Substitutions in a minibinder against a bacterial VOC family protein

The target is a bacterial VOC family protein.

Target sequence: MFQLDHIGIVVKSLEEAVPLWCAMLSYPAEAVEYHEVPSEGVRIAMLTGNTKLELLEATDPAGSVQRFLEKRGPGLHHLCFESGDVDQAHGRLSDAGMQLLSESPFQGAEGRVFFIHPKSACGVLTELVELDETGEAG

Starting binder sequence: MSDAEIRQKVMYSVAQFLAQGDSLDEVIEELEETIEELKREGASPRLIEALERAKRYLERLAQ

All structures and outcomes described here are computed predictions, and none has been verified by measurement.

1. Is the p.Gln20Asn version predicted to bind better than the starting design? Result: No, they are on par. On the binder's first helix, Gln20 lies against target Arg67, Phe68, Lys71 and Arg72 and hydrogen bonds to the Phe68 backbone. The shorter asparagine keeps that bond and adds another to the target's Ser64 backbone, but gives up Lys71 and Arg72, while binder Leu18 and Ala19 lose some packing. Gains and losses may cancel. The starting design remains the running best.

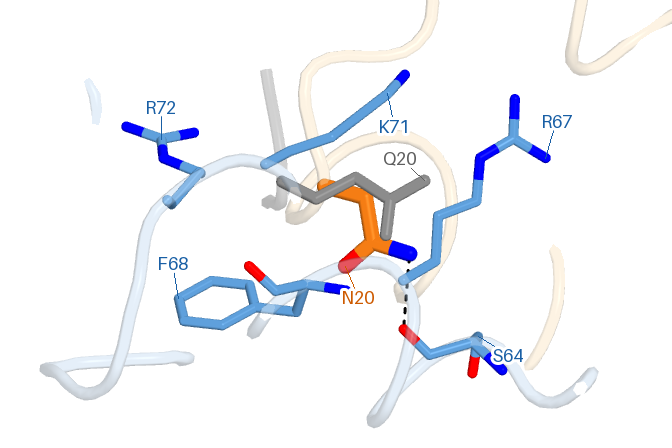
The p.Gln20Asn site, with the old side chain in gray, the new one in orange and target Ser64, Arg67, Phe68, Lys71 and Arg72 in blue. Only one of the repeated predictions is pictured each time, with dashes for its possible hydrogen bonds; the description keeps to bonds found in a majority of the models.

2. If only substitutions that improve predicted binding are kept, does p.Gly21Glu qualify? Result: It doesn't; predicted binding goes down. Binder Gly21 sits in the loop after the first helix and only grazes target Arg72. The variant cannot be placed reliably on the target, so contacts do not explain the loss. The turn may need glycine's backbone flexibility.

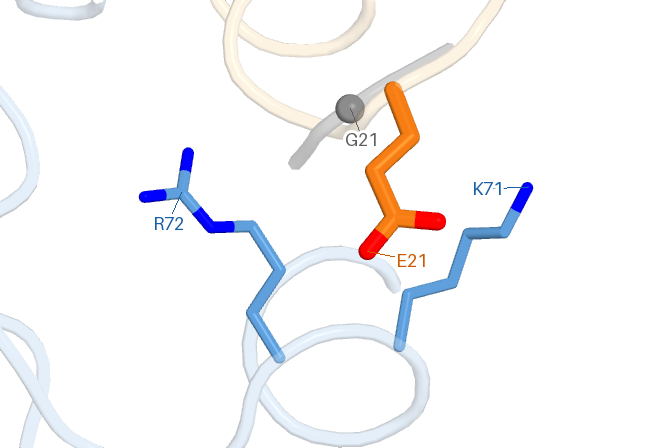
Binder substitution p.Gly21Glu beside target Lys71 and Arg72.

3. Is modelled binding lower or higher after p.Met11Arg? Result: Lower. Met11, on the binder's first helix, rests against the ring of target Phe106. Where the arginine would sit is uncertain, but a charged group is plausibly a poor replacement for a flexible, nonpolar side chain on this aromatic patch.

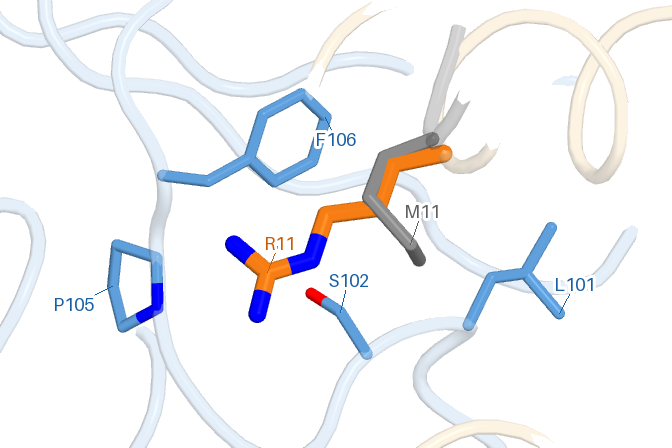
Binder substitution p.Met11Arg with target Leu101, Ser102, Pro105 and Phe106.

4. Is p.Ala19Trp expected to improve binding, or is it a liability? Result: It is a large predicted liability. Near the end of the first helix, binder Ala19 fits against target Phe68 and Leu125, and its backbone hydrogen bonds to target Arg72. No dependable bound structure emerges for the variant. A space that suits a methyl group probably cannot hold tryptophan's double ring.

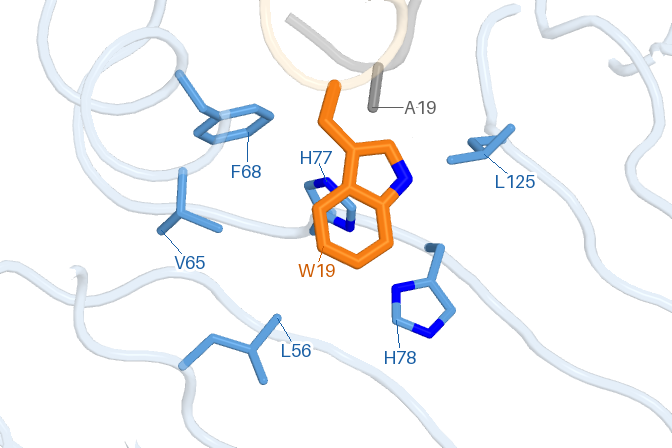
The p.Ala19Trp variant laid onto the earlier design's pose, among target Val65, Phe68, His77 and Leu125.

5. Would p.Gln8Ile together with p.Lys9Asn be a step backward? Result: Yes, predicted binding worsens. On the binder's first helix, Gln8 touches target Gly108 and Lys9 touches target Ser39. The pair removes an amide from one position and a positive charge from the next. The new contacts are uncertain, and this design cannot show which substitution is responsible.

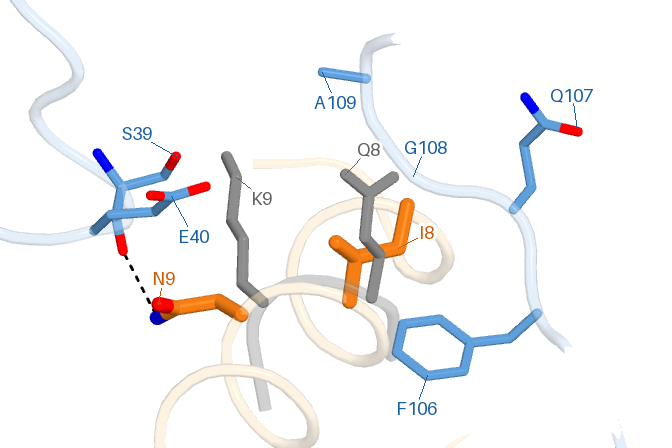
Binder substitutions p.Gln8Ile and p.Lys9Asn near target Ser39, Glu40, Gln107 and Gly108.

6. Is p.Lys9Leu harmful or helpful? Result: Very harmful, according to the prediction. Binder Lys9 lies against target Ser39, and the leucine variant has no trustworthy placement. Target Glu40 is nearby, so a positive charge may suit this polar area, although no salt bridge is modelled. That reading also fits the decline of the design carrying asparagine here.

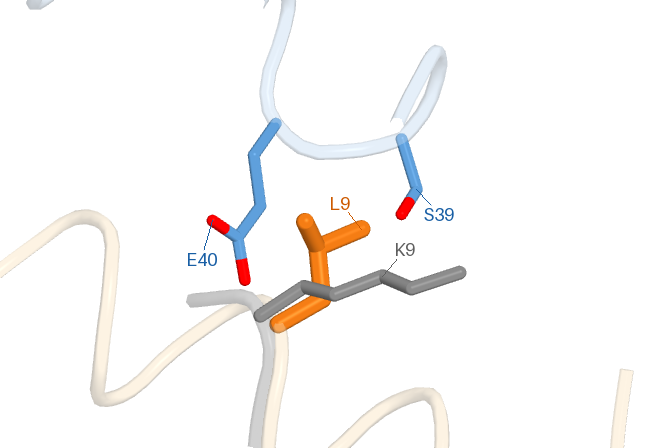
Binder substitution p.Lys9Leu beside target Ser39 and Glu40.

7. Is the p.Gln16Phe version predicted to bind better than the running best? Result: Yes, far better. Gln16, on the binder's first helix, hydrogen bonds to target Ser64 and touches His77. Phenylalanine gives up that bond but nestles among target Glu40, Val65, His77, Phe115 and Leu125. The ring seems to fill a largely hydrophobic pocket that the amide leaves underused. Elsewhere, binder Gln8 gains contact with target Ser39 and hydrogen bonds to the backbone of Gln107 and Gly108, while binder Leu18 loses target Pro118. This design becomes the running best.

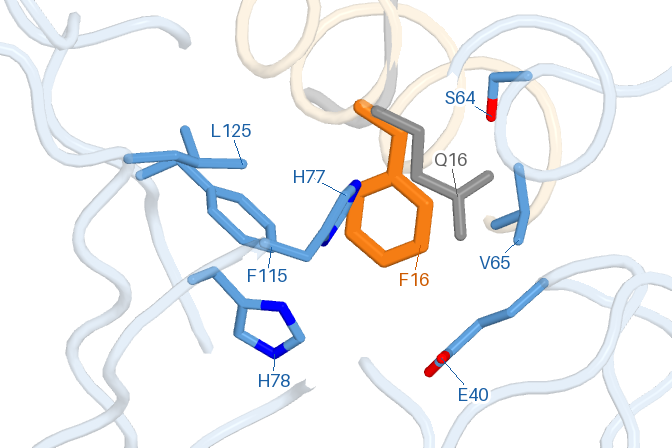
Binder substitution p.Gln16Phe among target Glu40, Ser64, Val65, His77, Phe115 and Leu125.

8. Does p.Tyr12Phe with p.Gln20Ile qualify as an improvement? Result: It doesn't; computed binding drops sharply. Tyr12, on the binder's first helix, contacts target Glu40, Phe106, Gly108 and Phe115 and hydrogen bonds to the Ala109 backbone. Lacking the hydroxyl, phenylalanine keeps only Glu40 and Phe115. Binder Ile20 preserves packing but loses the side-chain bond to the target's Phe68 backbone, and binder Gln8 also sheds hydrogen bonds. The lost polar anchoring may explain the drop, though neither substitution is isolated.

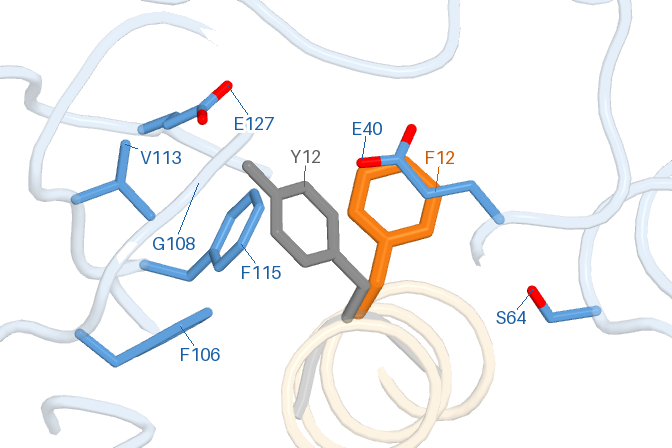
Binder substitution p.Tyr12Phe with target Glu40, Phe106, Gly108, Phe115 and Glu127.

9. Is predicted binding lower or higher after p.Met11Tyr and p.Gln20Asp? Result: Neither; it is essentially the same. Binder Tyr11 leans on target Phe106 as methionine does. Binder Asp20 trades the hydrogen bond to the target's Phe68 backbone and the contacts with Arg67 and Arg72 for a salt bridge with Lys71, while binder Ala15 loses target Leu125. The charge pairing may offset these losses. Neither substitution is carried forward.

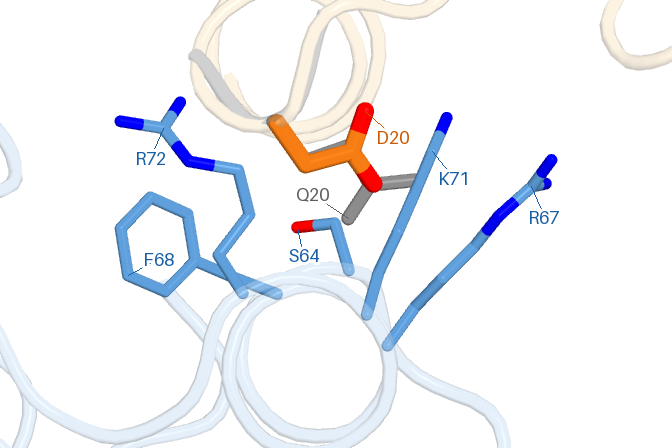
Binder substitution p.Gln20Asp near target Arg67, Phe68, Lys71 and Arg72.

10. Does p.Phe17Met improve modelled binding, or is it a liability? Result: It improves modelled binding. Phe17, on the binder's first helix, presses against target Ser64 and Arg67, whereas methionine only brushes them. The salt bridge between binder Glu30 and target Arg67 also disappears, so the contacts do not account for the gain. Perhaps a flexible side chain is easier to accommodate at this polar edge than a rigid ring. The running best now carries Phe16 and Met17.

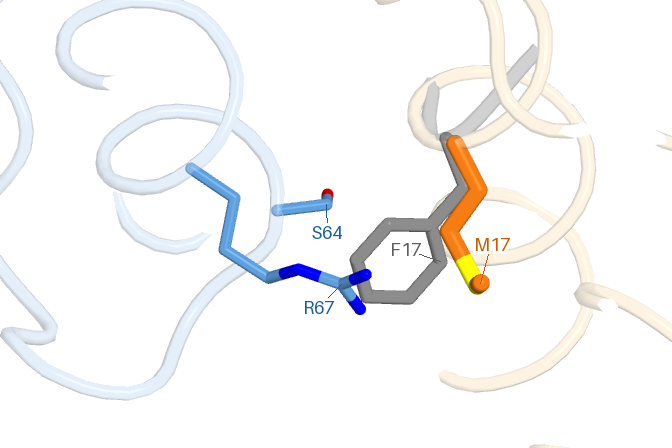
Binder substitution p.Phe17Met beside target Ser64 and Arg67.

11. Would p.Leu61Gln be a step backward for this binder? Result: Yes, binding is predicted to worsen. Leu61, on the binder's third helix, rests on target Gln99. Glutamine keeps that contact and adds a backbone hydrogen bond, and binder Leu58 gains target Leu101. However, binder Gln8 loses its bonds to the target's Gln107 and Gly108 backbone, and binder Met11 loses target Ser102. The local gain may come at the expense of the first helix's fit.

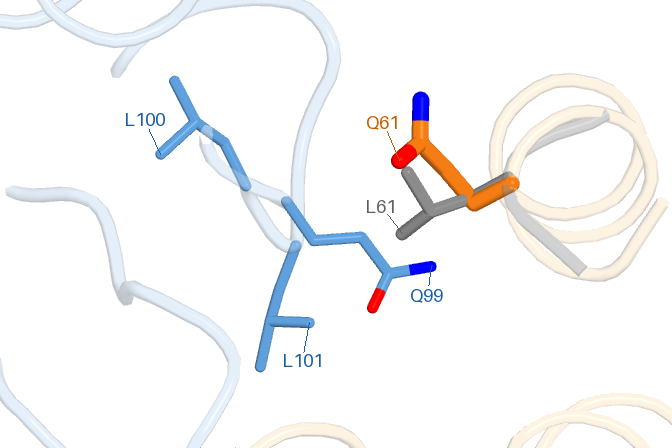
Binder substitution p.Leu61Gln with target Gln99, Leu100 and Leu101.

12. Is p.Arg60Leu harmful or helpful? Result: Neither, as modelled. Arg60, on the binder's third helix, forms a salt bridge with target Glu103, while leucine makes no lasting contact with the target. The bridge appears dispensable, as charge pairs exposed to water often are. The running best keeps its arginine.

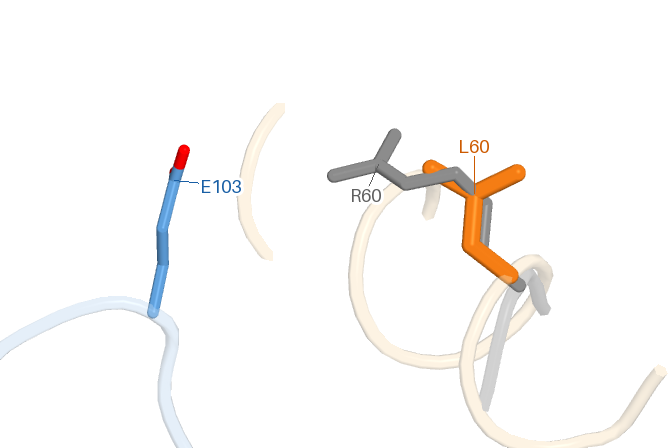
Binder substitution p.Arg60Leu beside target Glu103.

13. Is the p.Tyr12Thr version expected to bind better than the running best? Result: No, it is predicted to be a poorer binder. Threonine retains only target Glu40, losing tyrosine's contacts with Phe106, Gly108 and Phe115 and its bond to the Ala109 backbone. Binder Gln8 also loses its hydrogen bonds to the target backbone. Threonine has a hydroxyl too, but is probably too short to span this site.

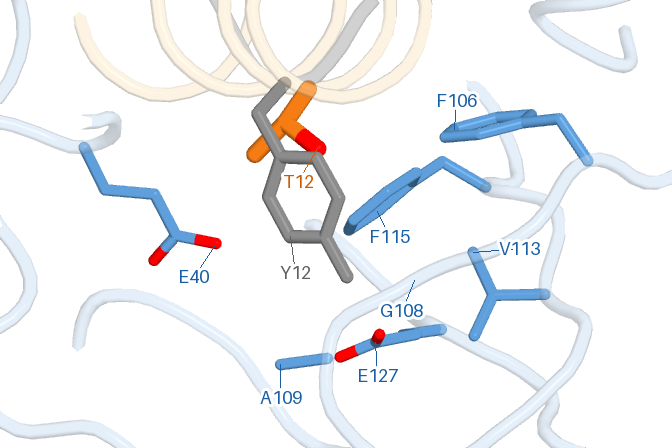
Binder substitution p.Tyr12Thr among target Glu40, Phe106, Gly108, Ala109 and Phe115.

14. With room only for improvements, does p.Phe16Gln plus p.Gln20Trp qualify? Result: It doesn't; predicted binding falls steeply. Binder Gln16 regains its bond to target Ser64 but abandons Val65, Phe115 and Leu125. Binder Trp20 touches target Phe68 and Arg72 without glutamine's bond to the Phe68 backbone, and binder Gln8 and Met11 lose contacts too. Design 7 suggests that removing Phe16 is costly in itself, which leaves tryptophan's share unknown.

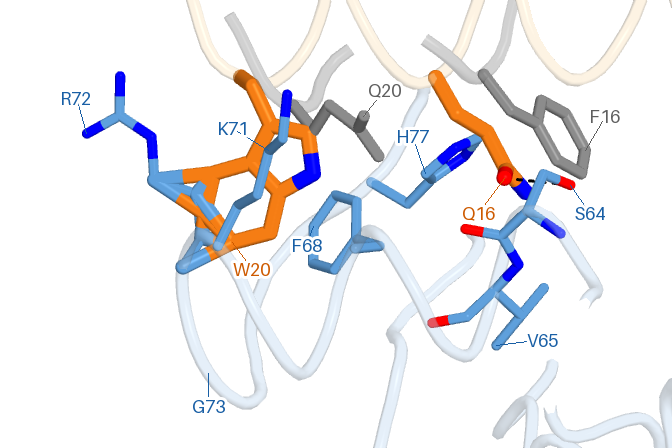
Binder substitutions p.Gln20Trp and p.Phe16Gln with target Ser64, Val65, Phe68, Arg72 and His77.

15. Is computed binding lower or higher after p.Ser13Leu and p.Tyr57Ser? Result: Much lower. Ser13, on the binder's first helix, hardly reaches target Ser64. Tyr57, on its third helix, lies along target Leu100, Ser102 and Glu103 and hydrogen bonds to the Leu100 backbone. The variant's position on the target is unresolved. Losing tyrosine's reach, crowding by the new leucine, or both could be responsible.

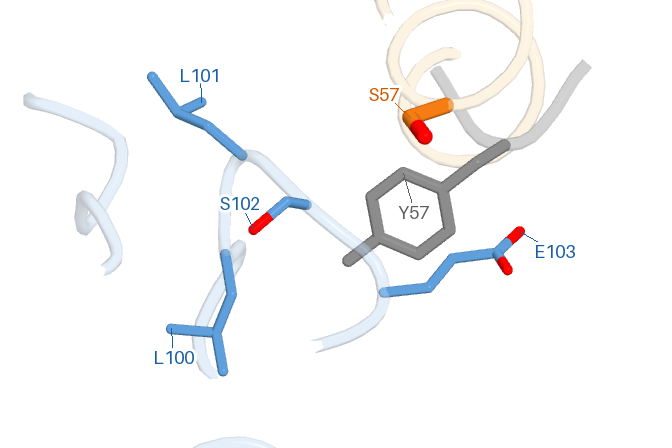
Binder substitution p.Tyr57Ser near target Leu100, Leu101, Ser102 and Glu103.

16. Does p.Leu18Val with p.Gln20Asn improve predicted binding, or is the pair a liability? Result: It improves predicted binding. On the binder's first helix, Val18 touches target Leu101, His117 and Pro118, just as leucine does. Binder Asn20 stays against target Phe68, leaves Arg67, and bonds to the backbone of Ser64 instead of Phe68. Shorter side chains may let the helix settle more comfortably. Asparagine alone is neutral in design 1, but in a different background, so neither substitution can take the credit. Both join the running best.

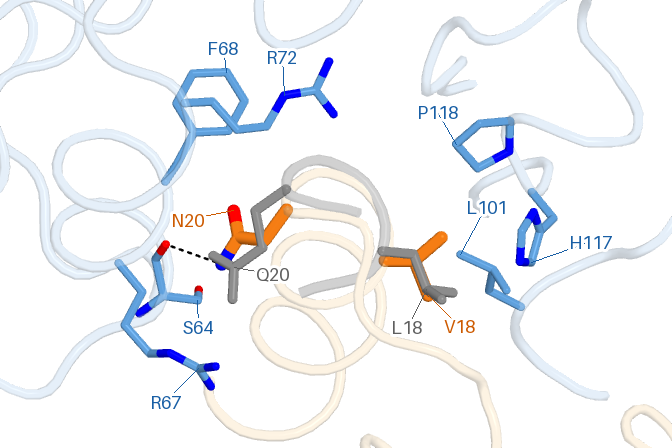
Binder substitutions p.Gln20Asn and p.Leu18Val with target Ser64, Phe68, Leu101, His117 and Pro118.

17. Would p.Met17Gln be a step backward? Result: No, the prediction is more like standing still. Both binder side chains merely skim target Ser64 and Arg67. The salt bridge from binder Glu30 to target Arg67 returns without evident benefit. This position seems to accept a flexible side chain whether polar or nonpolar. The running best keeps Met17.

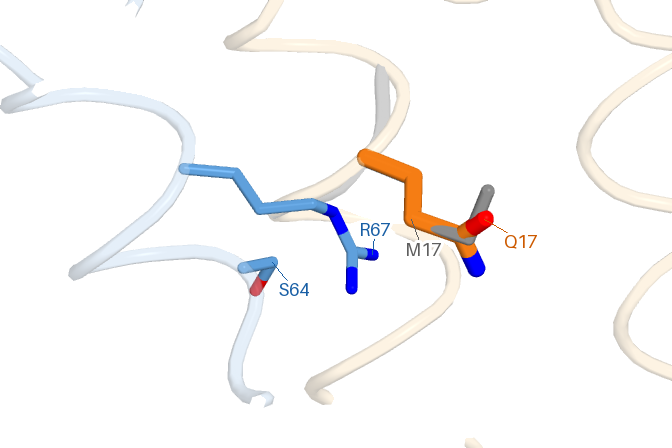
Binder substitution p.Met17Gln beside target Ser64 and Arg67.

18. Is p.Tyr12Ala combined with p.Val18Ile harmful or helpful? Result: Harmful, by the prediction. Binder Ile18 keeps valine's contacts with target Leu101, His117 and Pro118. Binder Ala12 loses tyrosine's packing and hydrogen bond, leaving only a faint touch on target Phe106, and binder Gln8 loses its bond to the target's Gln107 backbone. The missing tyrosine is the likelier cause, given design 13, although this pair does not isolate it.

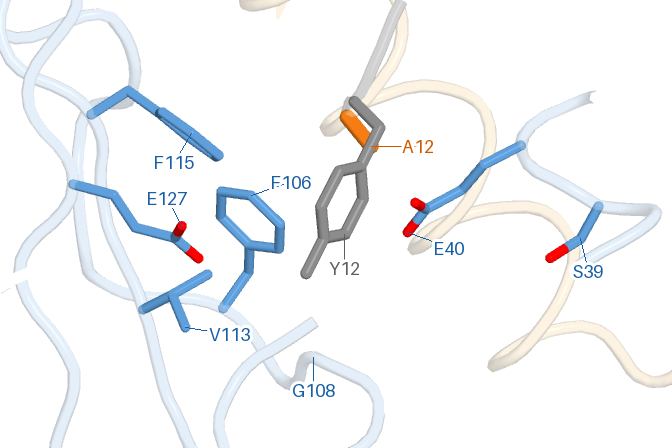
Binder substitution p.Tyr12Ala among target Glu40, Phe106, Gly108 and Phe115.

The overall best is design 16, which carries p.Gln16Phe, p.Phe17Met, p.Leu18Val and p.Gln20Asn. It is predicted to bind far better than the starting design, and its interface is modelled with confidence.

Final binder sequence: MSDAEIRQKVMYSVAFMVANGDSLDEVIEELEETIEELKREGASPRLIEALERAKRYLERLAQ

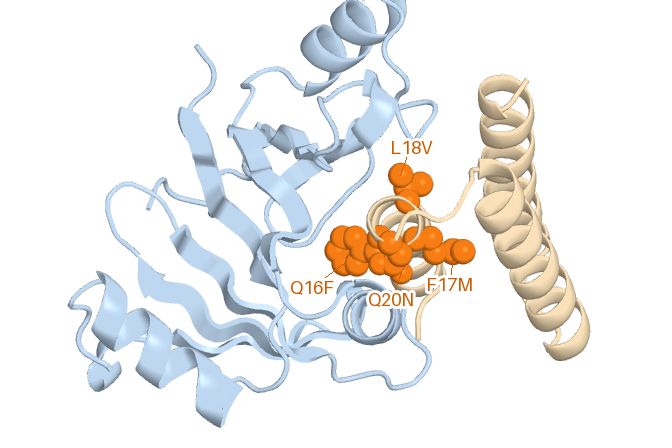
The whole final complex, with the target in pale blue, the binder in pale orange and the side chains that differ from the start as orange spheres.

The predictions favor a binder whose first helix carries the interface through aromatic side chains at positions 12 and 16. Phenylalanine at 16, facing target Val65, His77 and Phe115, brings the largest predicted gain. Tyrosine at 12 combines packing against target Phe106 and Phe115 with a hydrogen bond to the Ala109 backbone. Around these, the favored binder has a small Ala19, a positive Lys9, a nonpolar Met11, a Gly21 in the turn, and a Gln8 whose amide reaches the target backbone. A flexible methionine or glutamine suits position 17, and the compact Val18 and Asn20 are favored as a pair. On the third helix, binder Tyr57 and Leu61 cover the target stretch from Gln99 to Glu103, while the salt bridge from binder Arg60 appears optional.

The predictions disfavor a bulky residue at binder position 19, a short one at 12, glutamine at 16 or 61, leucine at 9, arginine at 11 and glutamate at 21. Isoleucine at 8, phenylalanine at 12, leucine at 13, isoleucine or tryptophan at 20 and serine at 57 also call for caution, though each appears only alongside another substitution.